Redesigning a minibinder against bacteriohemerythrin

The target is bacteriohemerythrin from Accumulibacter sp.

Target sequence: MELYVAGQLPEALLVGVPDIDQQHEEIFNRISLLKAQCLESGFAAVEGFADVLELFAQHFATEQMLAEEAAIDFGEHASIHQDTLRILYKALSDALAGDQDVYSLLRYAEYWFERHIGEDDRLFASALSAANGRHTSQQRRPLSSSFSAHA

Starting binder: SSLPEEFKEIVQKKMKKLKKKLNKVEDDELFFQLIDFILAGFSIGQAFTSANEEEKEELRKQFKELMKEASKNKEIAELLKEYLDGIEEFLENN

Co-folded model of the target and the binder:
Amino acid sequence: MELYVAGQLPEALLVGVPDIDQQHEEIFNRISLLKAQCLESGFAAVEGFADVLELFAQHFATEQMLAEEAAIDFGEHASIHQDTLRILYKALSDALAGDQDVYSLLRYAEYWFERHIGEDDRLFASALSAANGRHTSQQRRPLSSSFSAHA
Amino acid sequence: SSLPEEFKEIVQKKMKKLKKKLNKVEDDELFFQLIDFILAGFSIGQAFTSANEEEKEELRKQFKELMKEASKNKEIAELLKEYLDGIEEFLENN
């Protein structure tokens, strides 16, 4: 993977939907920061990984909302999200038990997320672009919404 | 040993047993509810290890509320009993 510049995604990871790209960037920034902390101190807090999983859940909720607004069939994509969150939270329980190191979990989450963007989010972004091409974008987007995406 | 190390040992011991029970939970809703309680308890205990006495008392109150909330569901209360009791004992003894 090409080195990630703080505050900017590589062009290959951009899907062209500003809200989605911003959340992708925030997640990679957080993973990069935690990985660097692990390498410098030899310690990564389990809380840091839990924070990354919360960012994933919030991001997945945003994609679900965008799909609903655009009337896009999101079932398969949502199933991928649910399965992945379950796997990652199960791995977090291993880390809490002292049976898995957090650096390895951060590397796995980063690798998974890169593939997910390139495979699933790119297709979703294309579907969103096609929906916007129907010239129906009069809706204002709500701000300051609180999400809790626990699955 | 220090409070952070003592807390870490308690969590690791309780989680070795609890994660085996988590692996058997097939219901996704129950699974994520259990995770939420586990992380909330861990967060309170971790904050306690560096807290002053006023903060410690507030964290004990927060943990009592967490246990009360967990007790509303019998299955959650049964699965998390040893984990939450272990953290409660730590908070009360320090």

Nothing here is measured experimentally; all structures and effects on binding are computational predictions.

Round 1 evaluates I35→M, in the binder's second helix. This binder is predicted to bind more strongly than the starting design and becomes the baseline. I35 rests against target Y89, while methionine also reaches target S93. Binder V11 and F42 pick up target F43, binder L39 picks up Y89, and binder E26 loses a backbone hydrogen bond to target R86. Methionine lacks isoleucine's branch near the backbone, which may suit the helix and let its neighbors settle.

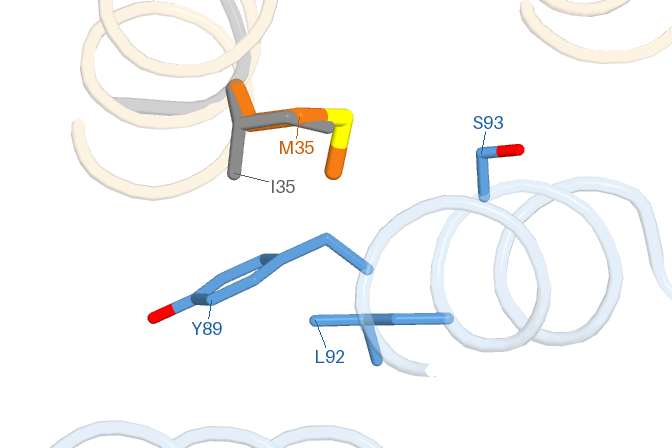
I35→M beside target Y89, L92 and S93, with the old side chain gray, the new one orange and target residues blue. Here and below, any dashes link polar atoms that lie close in one sampled model; the text counts only contacts that most of the models share.

In round 2, K8→E + G86→A + L91→M presumably makes the binder inferior to the baseline in predicted binding. Binder K8, in the first helix, lies against target F43. The glutamate instead forms salt bridges with target R86 and K90, with the binder docked differently. Binder positions 86 and 91, in the fourth helix, make no lasting contact before or after. The baseline stays.

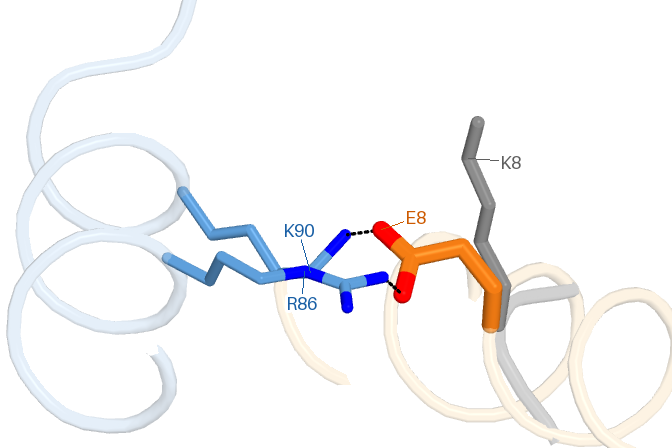
K8→E with target R86 and K90, the two binders superimposed.

Round 3 compares M15→H + K19→F + F31→W with the baseline. Predicted binding is judged much worse, and no reliable docking emerges. In the baseline, binder M15 covers target S93, L96 and A97, K19 pairs with target D94 and D99, and F31 lies across target R86, Y89 and K90. Added polarity, lost charge and extra bulk could each contribute, but cannot be separated.

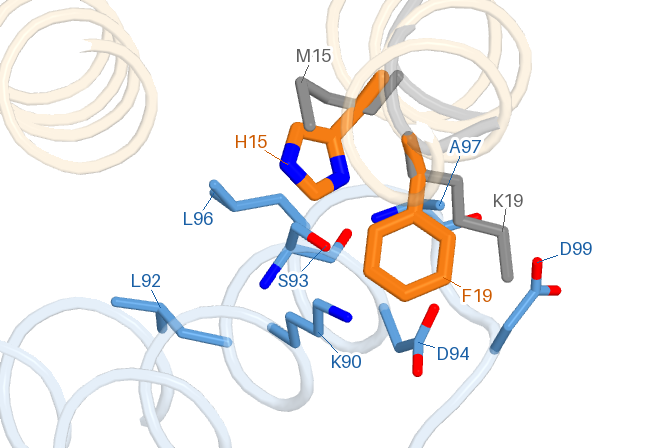
K19→F and M15→H overlaid on the baseline complex, near target S93, D94, L96, A97 and D99.

The modeled complex in round 4 suggests that E26→A + F31→Q + F42→L greatly loosens binding. Binder E26, in a loop, loses its faint contact with target R86, and Q31 only grazes R86 and Y89. Binder L42 keeps target F43, E47 and L96 but misses V46. Binder V11, F32 and M35 also shed contacts, though K19 gains target S93. Removing two aromatic rings probably leaves the interface less well filled.

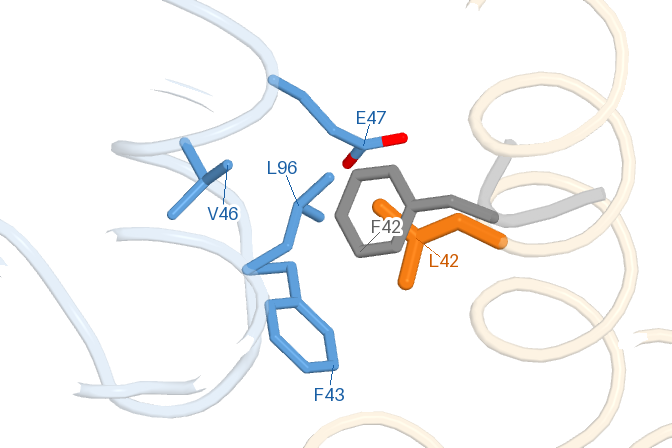
F42→L among target F43, V46, E47 and L96.

Round 5 evaluates K8→R + K19→E + D28→H. This binder is expected to bind about as strongly as the baseline, which stays. Binder R8 still lies on target F43. E19 replaces salt bridges to target D94 and D99 with nearby like charges. H28 trades a salt bridge to target R86 for a hydrogen bond and packing against Q82 and R86. Those contacts, plus new ones from binder L22 and Q46, may offset the repulsion and the loss of F43 by binder V11 and F42.

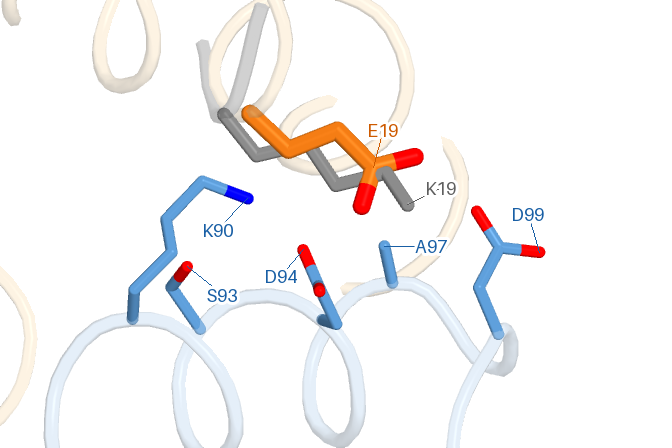
K19→E near target K90, D94, A97 and D99.

In round 6, L39→V presumably leaves the binder on par with the baseline in computed binding. Binder L39, in the second helix, touches target A50, Y89 and L92, while the shorter valine reaches only A50. The extra reach appears to add little. Leucine stays.

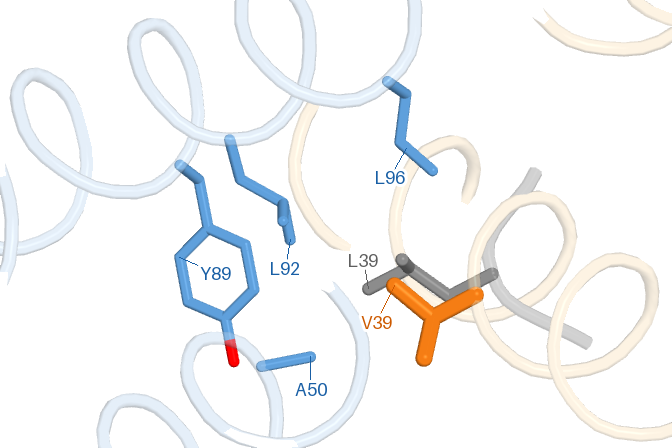
L39→V beside target A50, Y89, L92 and L96.

Round 7 tests K8→E alone against the baseline. Its predicted binding is judged far worse. The binder again docks differently, exchanging the contact with target F43 for a salt bridge to target K90. Lysine and arginine both offer a long, positively tipped chain to lay against an aromatic ring, whereas glutamate may favor a competing arrangement. This change alone could account for the loss in round 2, although that loss is smaller.

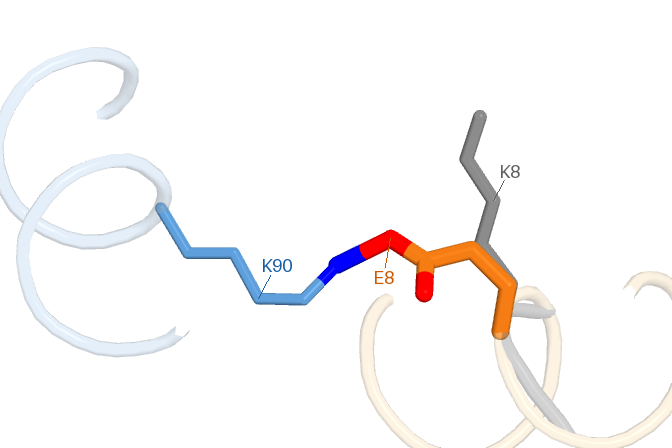
K8→E with target K90, the two binders superimposed.

For round 8, modeling suggests that K8→H + F31→W + F32→L sharply loosens binding relative to the baseline. The variant has no dependable placement on the target. The changes disturb binder K8 on target F43 and the adjacent binder phenylalanines that together cover target L85, R86, Y89 and K90. Tryptophan at 31, shared with round 3, may be too bulky, but it is not isolated in either round.

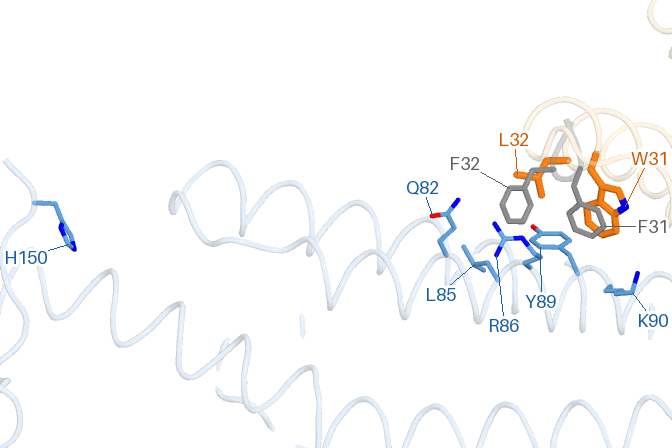
F32→L and F31→W near target Q82, L85, R86, Y89 and K90.

Round 9 evaluates F7→V + Q12→L + F42→N. This binder is predicted to bind far more weakly than the baseline, and it docks differently. Binder V7 loses the contact F7 makes with target F43. L12 only brushes target G98 and D99, where Q12 rests on A97 and G98. Binder N42 hydrogen-bonds to target Q100 and leaves the patch around F43, V46 and L96. Losing nonpolar cover there plausibly unseats the binder.

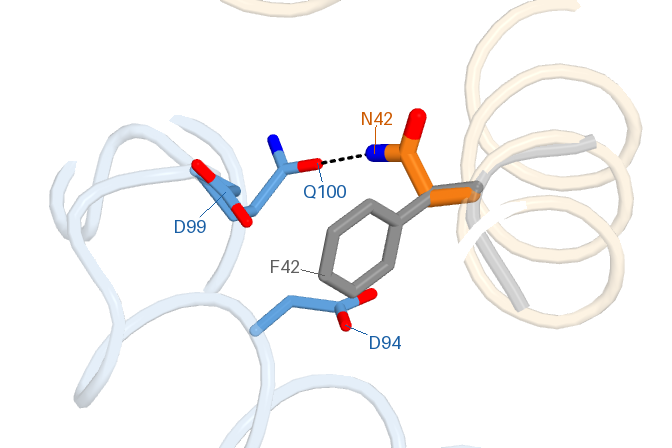
F42→N with target D94, D99 and Q100, the two binders superimposed.

In round 10, E88→D presumably makes the binder far inferior to the baseline in predicted binding, and the docking changes. Neither side chain at this fourth-helix position steadily touches the target, so the contacts do not explain the result. Aspartate is less favorable in helices, but an effect on the fold is only a guess.

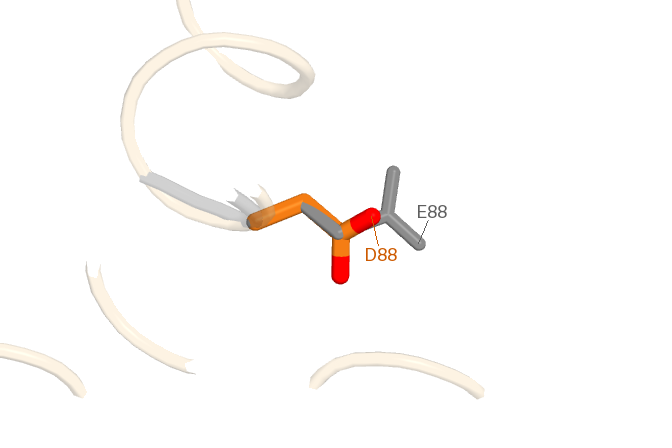
E88→D, with the two binders superimposed and no target residue close enough to draw.

Round 11 compares L79→K with the baseline. Its computed binding is judged about equivalent. Neither leucine nor lysine at this position in the binder's fourth helix has a persistent contact with the target, which fits the lack of effect. The change is not kept.

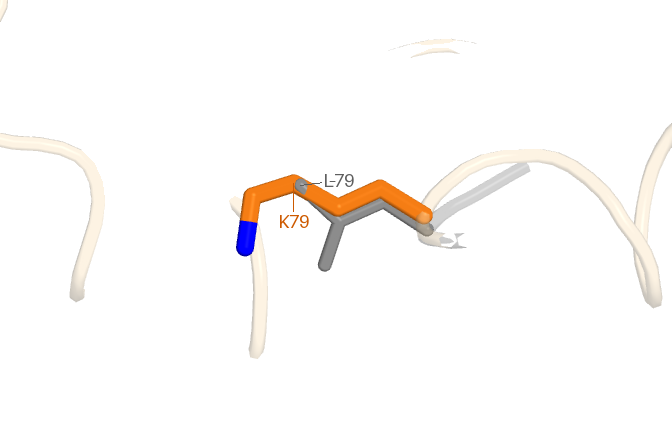
L79→K, with no target residue close enough to draw.

Modeling in round 12 suggests that F31→A + M35→E + F42→L loosens binding greatly versus the baseline. No trustworthy complex forms. The changes remove the binder's ring over target R86, Y89 and K90, put a charge where methionine meets target Y89 and S93, and shrink the side chain facing target F43 and V46. The combined loss of nonpolar surface along the second helix is a likely cause.

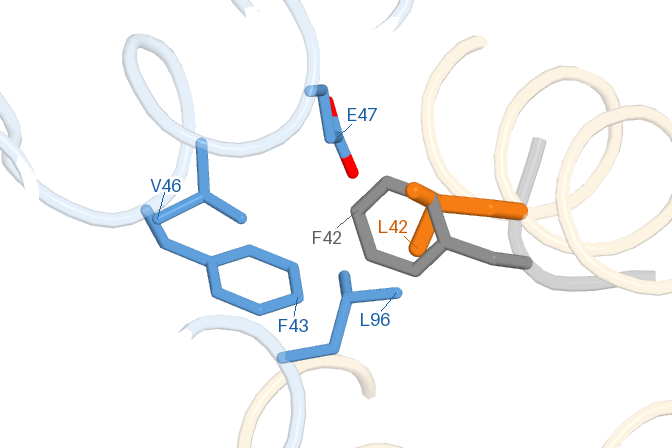
F42→L with target F43, V46, E47 and L96.

Round 13 evaluates N23→D + S43→K + Q46→M. This binder is predicted to bind more strongly than the baseline and replaces it, with all three changes carried forward. Binder N23 only skims target K90, whereas aspartate forms a salt bridge with it. Binder S43 hydrogen-bonds to target E47, whereas lysine lies along E47 and pairs with D51 and E54. Binder M46 settles onto target F43 and A44, which glutamine hardly reaches. Each looks like a better chemical match, but their shares of the gain are unknown.

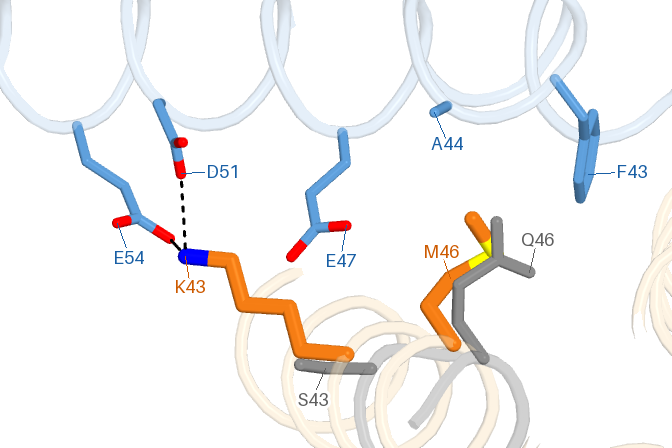
S43→K and Q46→M with target F43, A44, E47, D51 and E54.

In round 14, V25→W + E26→Q + L39→S presumably leaves predicted binding on par with the new baseline. Binder W25 keeps the loop's hydrogen bond to target R86, as it comes from the backbone, and Q26 stays as marginal as E26. Binder S39 loses target Y89 and L92 and just grazes A50 and E54, while binder K19 adds packing on target D99. Position 39 again seems tolerant. The baseline stays.

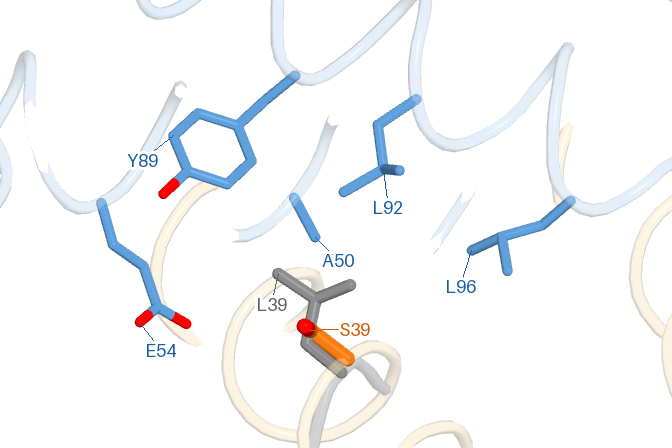
L39→S near target A50, E54, Y89, L92 and L96.

Round 15 compares M35→L with the baseline. Its predicted binding is judged about the same, so methionine stays. Binder M35 by now touches target Y89, L92 and S93. Leucine keeps only Y89, while binder D36 gains target H150. Reaching S93 therefore seems dispensable, and the gain in round 1 may owe more to removing isoleucine's branch near the backbone.

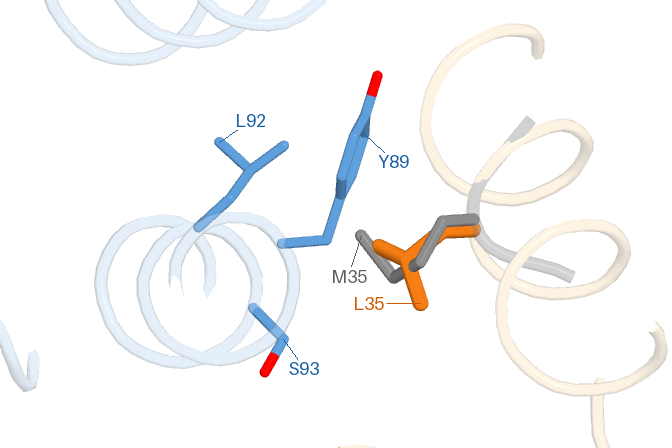
M35→L beside target Y89, L92 and S93.

The best design overall is the one from round 13, carrying I35→M + N23→D + S43→K + Q46→M. It is predicted to bind far better than the start, with a confidently modeled interface.

Final binder: SSLPEEFKEIVQKKMKKLKKKLDKVEDDELFFQLMDFILAGFKIGMAFTSANEEEKEELRKQFKELMKEASKNKEIAELLKEYLDGIEEFLENN

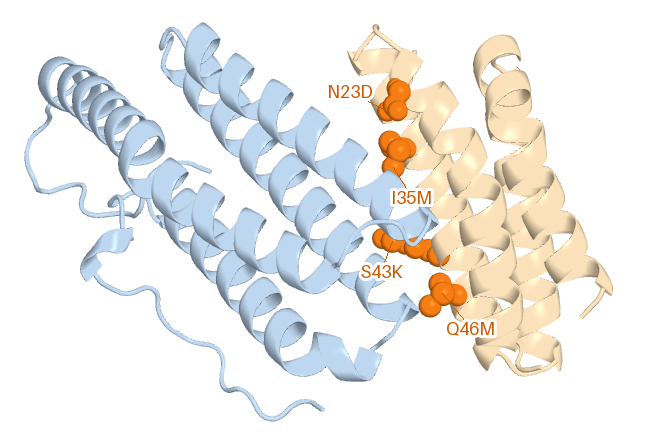
The whole final complex, with the target pale blue, the binder pale orange and the side chains that differ from the start as orange spheres.

Against this target, the predictions favor a nonpolar core laid down by the binder's first two helices. Binder F31 and F32 cover the area around target R86 and Y89, with methionine or leucine at 35. Binder V11, M15, F42 and M46 cover the patch around target F43 and L96. Variants that replace F31 or F42 all fare much worse, although always with other changes present. Binder position 8 appears to want a long, positive side chain against target F43.

Around that core, the favored design matches charges: binder D23 to target K90, D28 to R86, K43 to D51 and E54, and K16 and K19 to the D94 and D99 area. The salt bridges from 19 and 28 appear replaceable, and binder positions 25, 26, 39 and 79 tolerate the substitutions in rounds 6, 11 and 14. The predictions argue against glutamate at binder position 8, stripping several nonpolar side chains from the core, and aspartate at 88, even though that position lies outside the interface.